Scientist: The target is a peptidoglycan binding-like domain-containing protein, with this sequence: MVKKISSSPRKTAGRLVTFVTAGIAGTALVGLAPTASASPAPAAAPASASAYTCNYYWSGSYLYAGYSTTNTTNTKYGQTGNRVIEVQCLMTYWANRVGDSKFDPRGVDGQFGDNTRAAVVNAQKVCFSDPAEWDGEVGPKTWPCLRIW

The starting binder is a nanobody, numbered sequentially along its chain: QVQLQESGGGLVQAGGSLKLSCTASGLTSGTYLMGWFRQIARKKREFVASIKLFIGSTNYLDSVKGRFIISRDDAKNTLYLQMNSLKPEDTAVYYCAASSSIYFVTDEKDYDYWGQGTQVTVSS

Structure prediction before any mutation:
């Protein structure tokens, strides 16, 4: 199968498509002492807080973001770690590529919360007509749904 | 330059089966969904079934669910509709269609390419 959405360099040649924006950076602001307020104002301007950079690359027709290559391990609400970062990166890619914020997990922070779950449910509604598949969990059926473009 | 061509229609008695085929050529890489529609008389074409080309998930009109099975052979670029337990109300011209939508869409205006149609007549 040929992958097409190649407008973009799918091959970013193994390099990433870093999206970025928002820096994440987060929030850090601090200068110090509690200076929370001291620096934060600028940090409040960016869109969602993203603590991780998504390092997109293609392998065949599948998009990966550099944090997990699983296509089977169930990843769901309440979990944290690299598989969650992968899901959030894939959903961020969906939101940007489709141009619809309902796929946006509102940041890539490695914590599978309500926003990430809602984004996954919305992708599942695109991929599957059976409502039983819209459970917000990323298992063996949903991983390909999130990766194929 | 995309071309879709249906075949396999014909006359069959109620309760019988037919399998329709649609050979596709020239599909662009932006085609994500293919499906079948049917038209009775001069009415609007009615959605019957669709399949996502990459993921393989399917969607069906409620009245045919369980009787019709859409499938695709990627190596032959051919879409199929297996129609079982046919009823007289399934009589129609059946059309193959393709869409660039990533969503399951069911309105004929959301499909970009169409075949010429094949007649299916189910006699009582």

Colleague: All structures and binding outcomes here are computed predictions, not measurements.

Scientist: Do S29V, N59S and Y103A together reduce the binder's affinity for the target?

Colleague: Yes, predicted affinity falls sharply, and the mutant has no reliable pose. In the starting binder, N59 in CDR2 rests against target S129 and Y103 in CDR3 against target V126, while S29 in CDR1 makes no lasting contact. Shortening two contacting side chains may be the cause, but the three mutations cannot be separated.

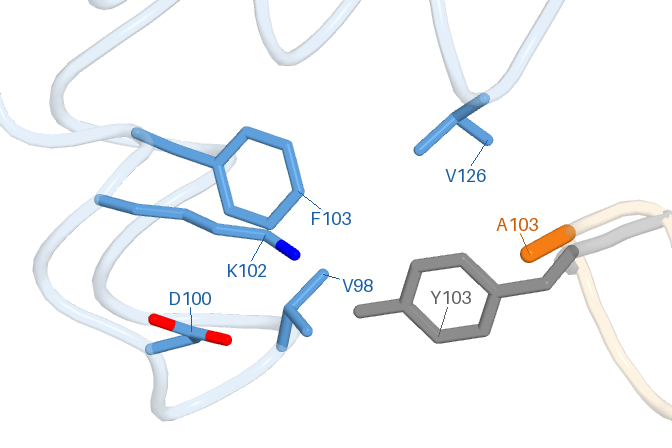
Y103A overlaid on the earlier pose, with the old side chain gray, the new one orange, and target V98, D100, K102, F103 and V126 blue. In every panel, a dashed line is a polar contact in that particular model; some don't hold up in repeat predictions, and the text doesn't count them.

Scientist: Is the combination of S29D, K52M and T58N enhancing, neutral or detrimental?

Colleague: Strongly detrimental in the prediction, with no dependable binding mode. In CDR2, K52 donates a hydrogen bond to the backbone of target V126, which methionine's side chain cannot do. T58 bonds to target S129 through its own backbone, so asparagine could in principle keep that link. Losing the lysine is a plausible but unisolated cause.

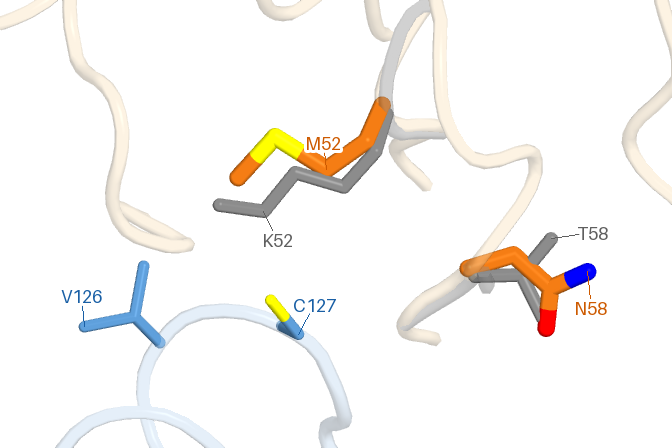
K52M and T58N overlaid on the earlier pose, near target V126 and C127.

Scientist: Does the I55A mutant bind less or more avidly than the starting design?

Colleague: Far less avidly, the model predicts, and it cannot place the mutant with confidence. I55 in CDR2 packs against target C127. Alanine leaves only a methyl group there, which suggests that this contact needs hydrophobic bulk.

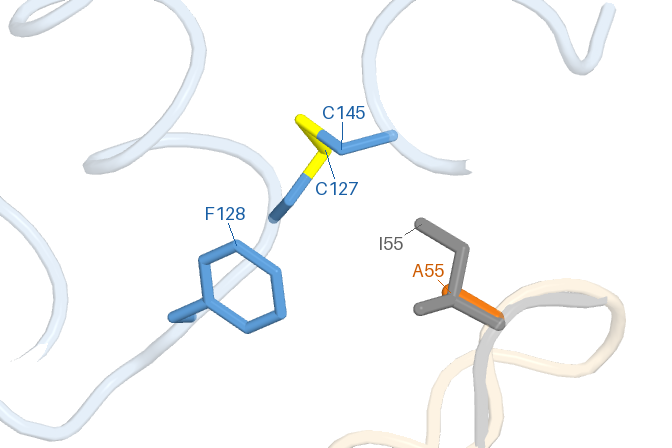
I55A overlaid on the earlier pose, beside target C127, F128 and C145.

Scientist: Will F104I let the binder engage the target more strongly?

Colleague: No, much less strongly by prediction, and no convincing pose emerges. The ring of F104 in CDR3 lies against the target loop at F128 and S129. Isoleucine is also hydrophobic, so the loss probably reflects the reach and flat shape of the ring.

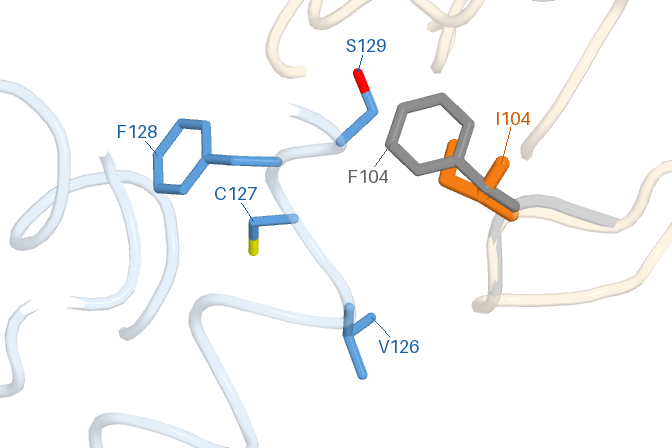
F104I overlaid on the earlier pose, beside target V126, C127, F128 and S129.

Scientist: How does Y32W compare with the starting design?

Colleague: It probably matches it in predicted binding. Y32 in CDR1 only grazes target R97, whereas the larger tryptophan packs against target W149. The pose shifts: binder I102 trades target V98 for target F103, and binder Y103 gains a hydrogen bond to target K102. These changes bring no net benefit, so the starting design remains the current lead.

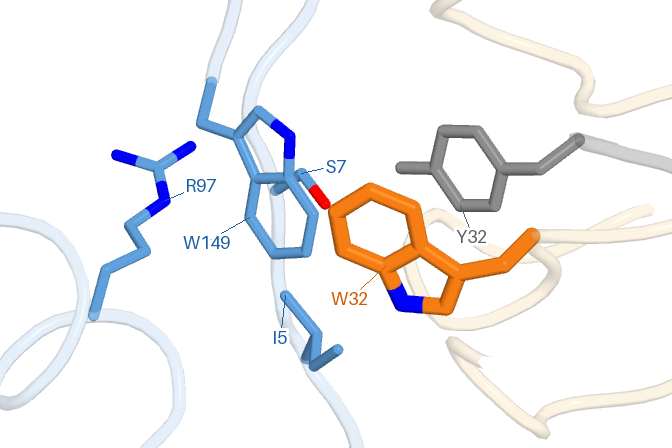
Y32W with target I5, S7, R97 and W149.

Scientist: Does S29G on its own reduce affinity?

Colleague: No, predicted affinity increases, and this mutant becomes the current lead. Neither serine nor glycine holds a steady contact with the target, so the contacts don't explain the gain. The pose does move, and glycine's backbone freedom may let CDR1 settle differently.

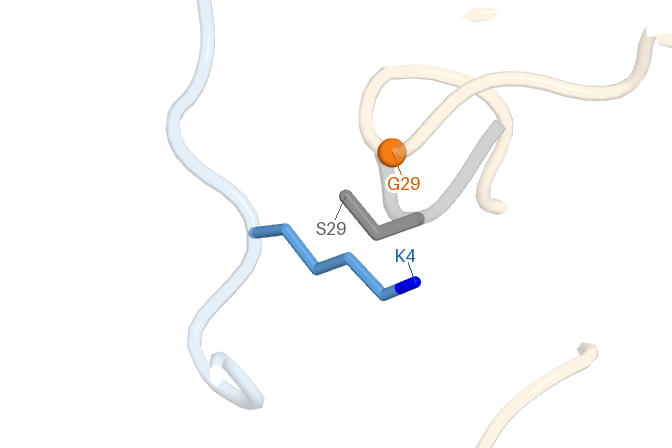
S29G with target K4.

Scientist: How would you classify the effect of F54R on affinity?

Colleague: Strongly enhancing, as computed, so it joins G29 in the current lead. F54 in CDR2 packs against target I148. Arginine keeps that contact, adds packing against target W149 and hydrogen-bonds to its backbone. In the shifted pose, binder I55 gains target C145, while binder S57 loses its packing on target F128. A long chain with a polar tip seems to suit this end of the target, despite the like charge of target R97 nearby.

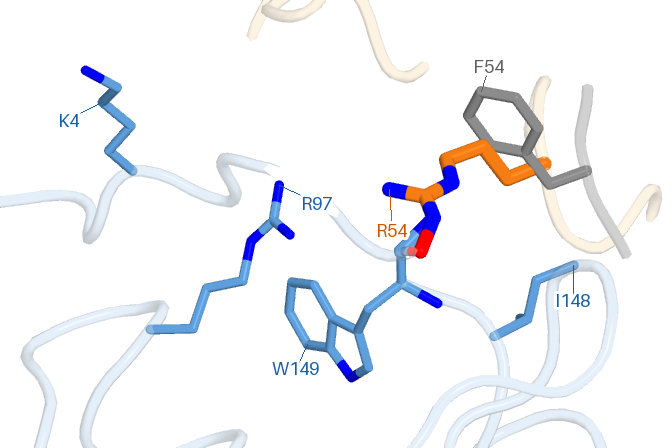
F54R with target K4, R97, I148 and W149.

Scientist: Does the R54K mutant bind less or more avidly than the current lead?

Colleague: About equally avidly in the model, so R54 stays. With a shift in pose, lysine still packs against target I148 and W149, but has neither the backbone hydrogen bond nor the close approach to target R97. Those differences may offset each other, or the long, positively charged chain may matter more than that bond.

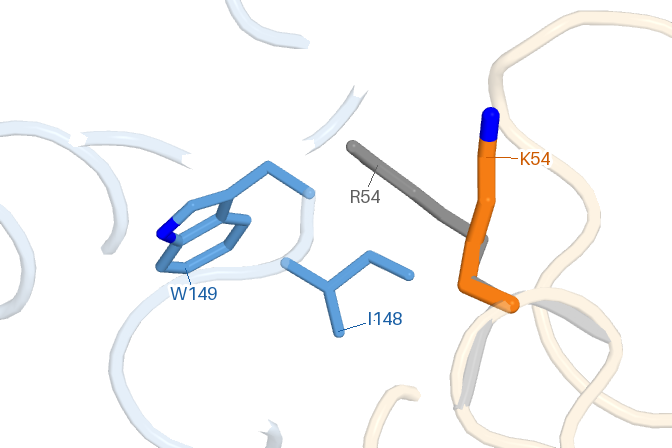
R54K with target I148 and W149, the old binder overlaid on the new pose.

Scientist: Will K52Q, S57R and N59S together strengthen engagement?

Colleague: No, it is predicted to be far weaker, with no trustworthy pose. These CDR2 positions line one stretch of the target: K52 bonds to the backbone of V126, S57 bonds to that of C127, and N59 rests on S129. Glutamine drops the charge, arginine adds bulk and serine shortens the reach, and any of these could spoil the fit.

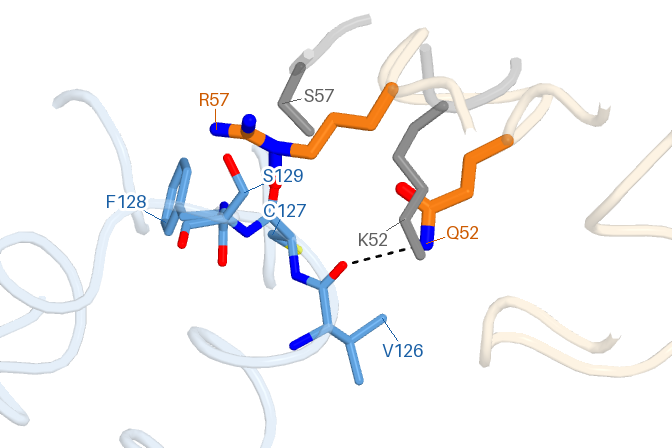
S57R and K52Q with target V126, C127, F128 and S129.

Scientist: How do G29D, S57N and D110E together compare with the current lead?

Colleague: The mutant probably outperforms it in predicted binding, and all three mutations are carried forward. N57 keeps the hydrogen bond to the backbone of target C127 and restores packing against target F128. D29 only brushes target R97, and position 110 in CDR3 has no steady contact before or after. Binder Y32 now meets target W149, binder F104 adds target C127, and binder R54 is no longer close to target R97. N57's extra packing is a plausible contributor, but no single mutation can take the credit.

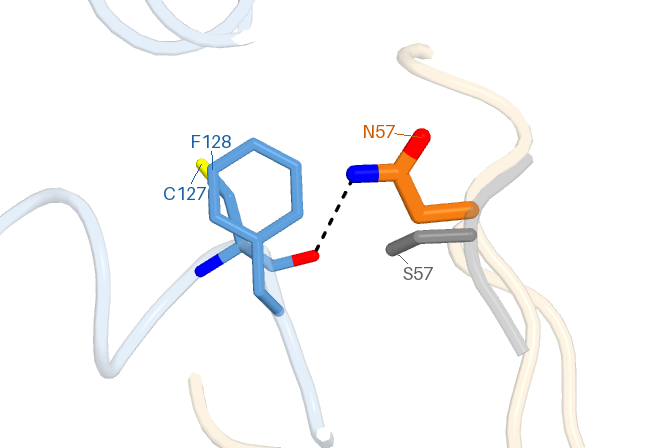
S57N with target C127 and F128.

Scientist: Does K52Y reduce the binder's affinity?

Colleague: Yes, computed affinity drops steeply, and the model finds no reliable placement. Lysine's slender chain delivers an amino group to the backbone of target V126. Tyrosine can donate a hydrogen bond too, but its rigid, uncharged ring probably cannot present it in the same spot. This time the loss traces to position 52 alone.

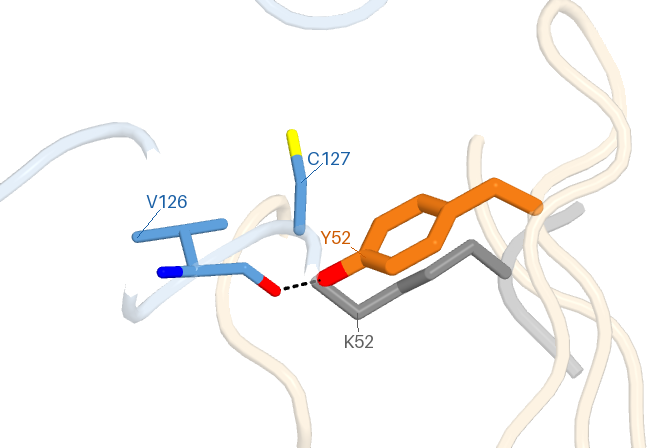
K52Y with target V126 and C127.

Scientist: Is F104T enhancing, neutral or detrimental?

Colleague: Severely detrimental, according to the prediction. F104 covers target C127, F128 and S129, while the small, polar threonine keeps no steady contact. Binder T58 and N59 also lose their hold on target S129. Together with F104I, this suggests that the ring both packs against the target loop and helps keep CDR2 seated there.

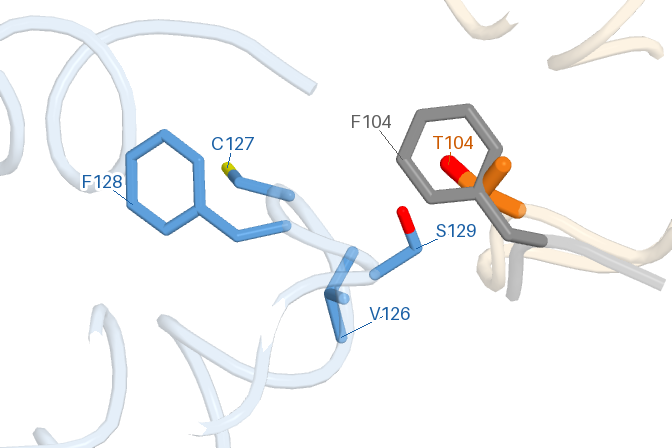
F104T with target V126, C127, F128 and S129.

Scientist: Is binding less or more avid with Y103W?

Colleague: It is expected to be much less avid. Binder Y103 packs against target K125 and V126 in a helix, and tryptophan keeps both while adding target K102 and F103. However, the pose shifts, and binder R54 loses its hydrogen bond to target W149. The larger ring may gain local contact at the expense of the overall fit.

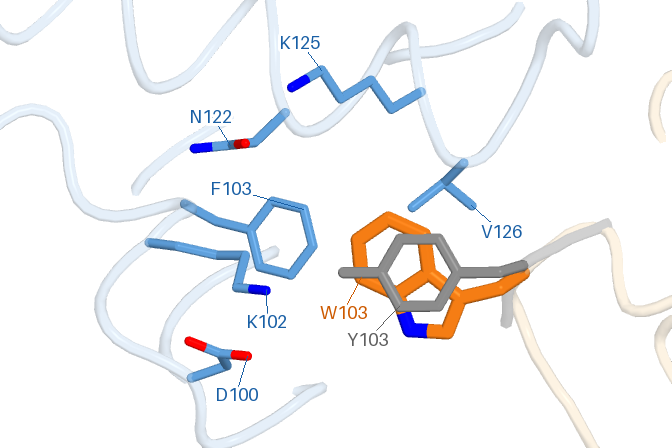
Y103W with target D100, K102, F103, N122, K125 and V126.

Scientist: Will K109S let the binder engage more strongly?

Colleague: No, about as strongly in the prediction, so the current lead keeps K109. This CDR3 position has no steady target contact as either lysine or serine, which fits a neutral result. The backbone hydrogen bond from binder T58 to target S129 disappears without an evident cost.

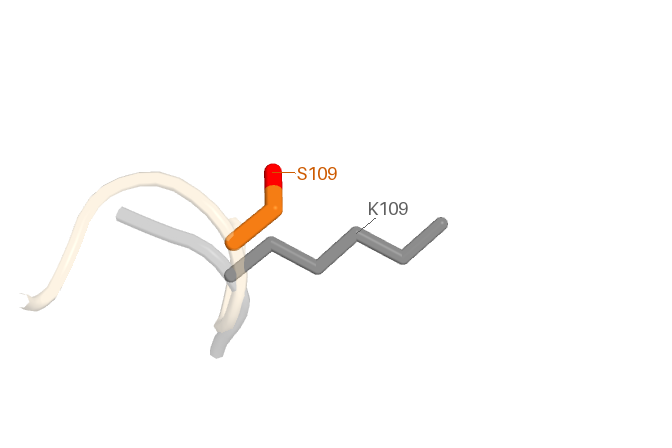
K109S, with no target residue near enough to be drawn.

Scientist: How does a mutant with N57S, N59F and Y103F compare?

Colleague: It is predicted to underperform the current lead by a wide margin, and its pose is uncertain. N57S returns to a serine that earlier leads tolerate. N59 now hydrogen-bonds to target S129 as well as packing there, and phenylalanine cannot make that bond. Y103F removes the hydroxyl from the ring lying on target K125 and V126. N59F is a reasonable suspect, but it is not isolated.

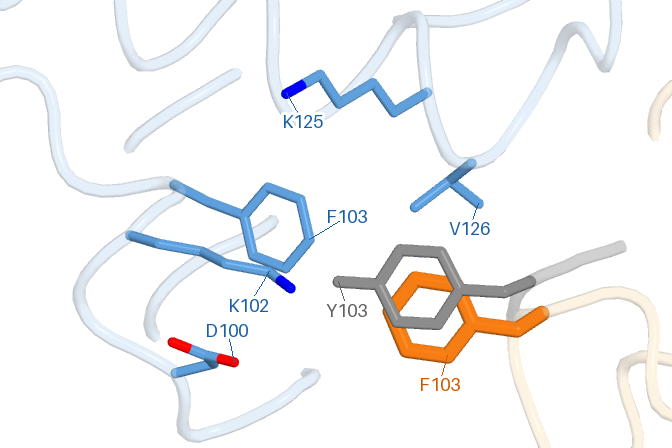
Y103F with target D100, K102, F103, K125 and V126.

Scientist: Do D29S, I55V and I102V together reduce affinity?

Colleague: Yes, modelled affinity decreases greatly, with no well-defined complex. In the current lead, I55 nestles among target C127, P144, C145 and I148, and I102 in CDR3 among target V98, F103 and V126. Each valine removes one carbon from a largely hydrophobic contact, which could loosen both. D29S also gives up a glancing touch on target R97, and the individual effects are unresolved.

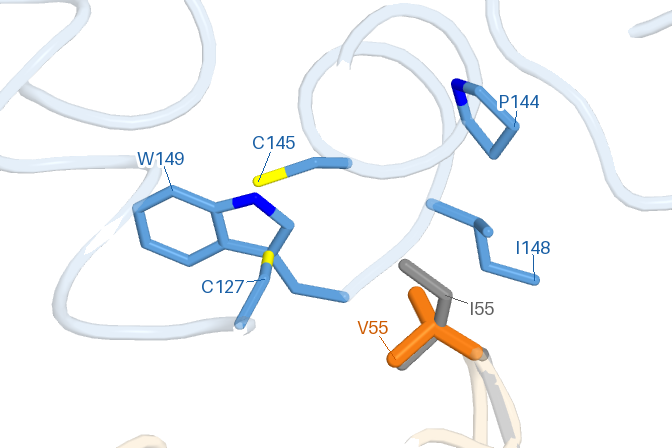
I55V overlaid on the earlier pose, beside target C127, P144, C145, I148 and W149.

Scientist: How would you classify I55T, Y103F and F104H in combination?

Colleague: Highly detrimental by prediction, and no credible pose results. Threonine brings a hydroxyl into the hydrophobic cluster around target C145, and histidine puts a smaller, more polar ring against target C127, F128 and S129. Binder Y103, over target K125 and V126, loses its hydroxyl. The result fits the earlier sensitivity of positions 55 and 104, though the blame cannot be divided.

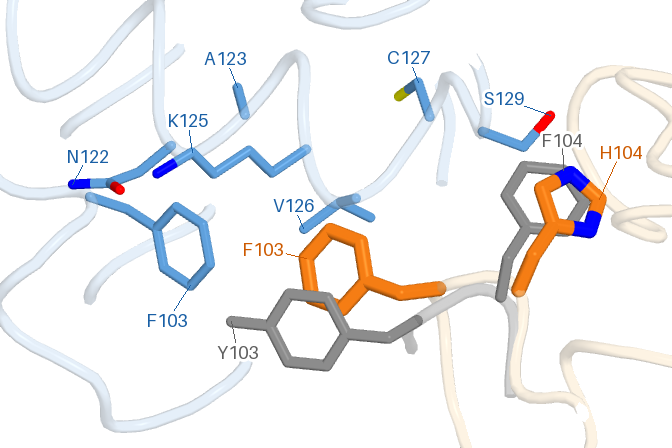
Y103F and F104H overlaid on the earlier pose, with target F103, N122, A123, K125, V126, C127 and S129.

Scientist: Does the R54I mutant bind less or more avidly than the current lead?

Colleague: Less avidly, the model predicts, so R54 is retained. Isoleucine still packs against target I148 and W149 but cannot form arginine's backbone hydrogen bond. Binder Y32 also loses target W149, and binder I55 loses target P144 and I148. Since lysine does well without that bond and phenylalanine does worse than arginine, the likely preference is for a long, flexible, positively charged side chain.

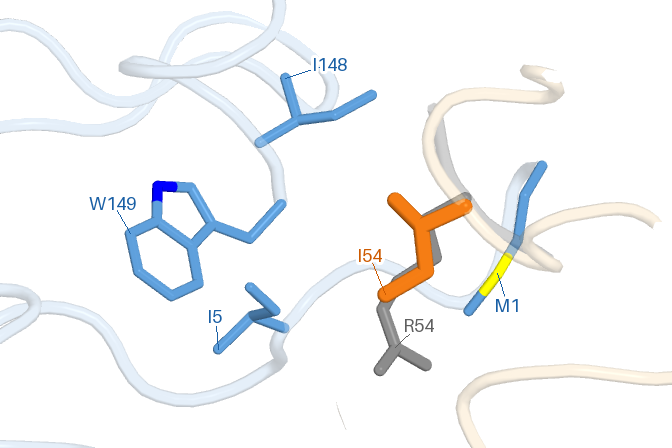
R54I with target M1, I5, I148 and W149.

Scientist: Which design is best overall?

Colleague: The current lead, which differs from the start by S29D, F54R, S57N and D110E. It is predicted to bind far better than the start, with a confidently modelled interface. Its sequence is: QVQLQESGGGLVQAGGSLKLSCTASGLTDGTYLMGWFRQIARKKREFVASIKLRIGNTNYLDSVKGRFIISRDDAKNTLYLQMNSLKPEDTAVYYCAASSSIYFVTDEKEYDYWGQGTQVTVSS

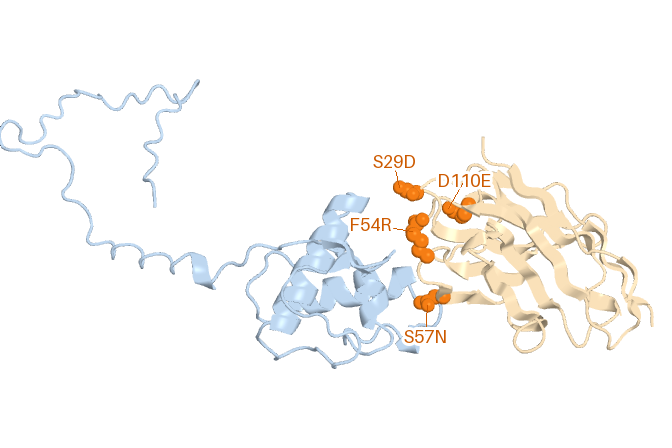
The whole final complex, with the target pale blue, the binder pale orange and the side chains that differ from the start as orange spheres.

Scientist: What does this target want from a binder?

Colleague: The predictions favor CDR2 and CDR3 closing around target V126 to S129. In CDR2, that means lysine at 52 for the backbone of target V126, and a full isoleucine at 55 for the cluster around target C127 and C145. Position 54 favors arginine or lysine against target I148 and W149, where binder Y32 also rests. Compact polar residues at 57 to 59 follow the target from C127 to S129, though those positions change only alongside others.

In CDR3, the predictions favor phenylalanine at 104 on the target loop and tyrosine at 103 on target K125 and V126. I102 supplies hydrophobic packing against target V98, F103 and V126, but is never tested alone. Binder positions 29, 32 and 109 allow some variation.

They argue against shrinking I55, replacing the ring of F104 with a smaller side chain, enlarging Y103 to tryptophan, putting tyrosine at 52, or placing a purely hydrophobic residue at 54. Extra contact at one position is no guarantee of better predicted binding, especially when the pose shifts and contacts elsewhere are lost.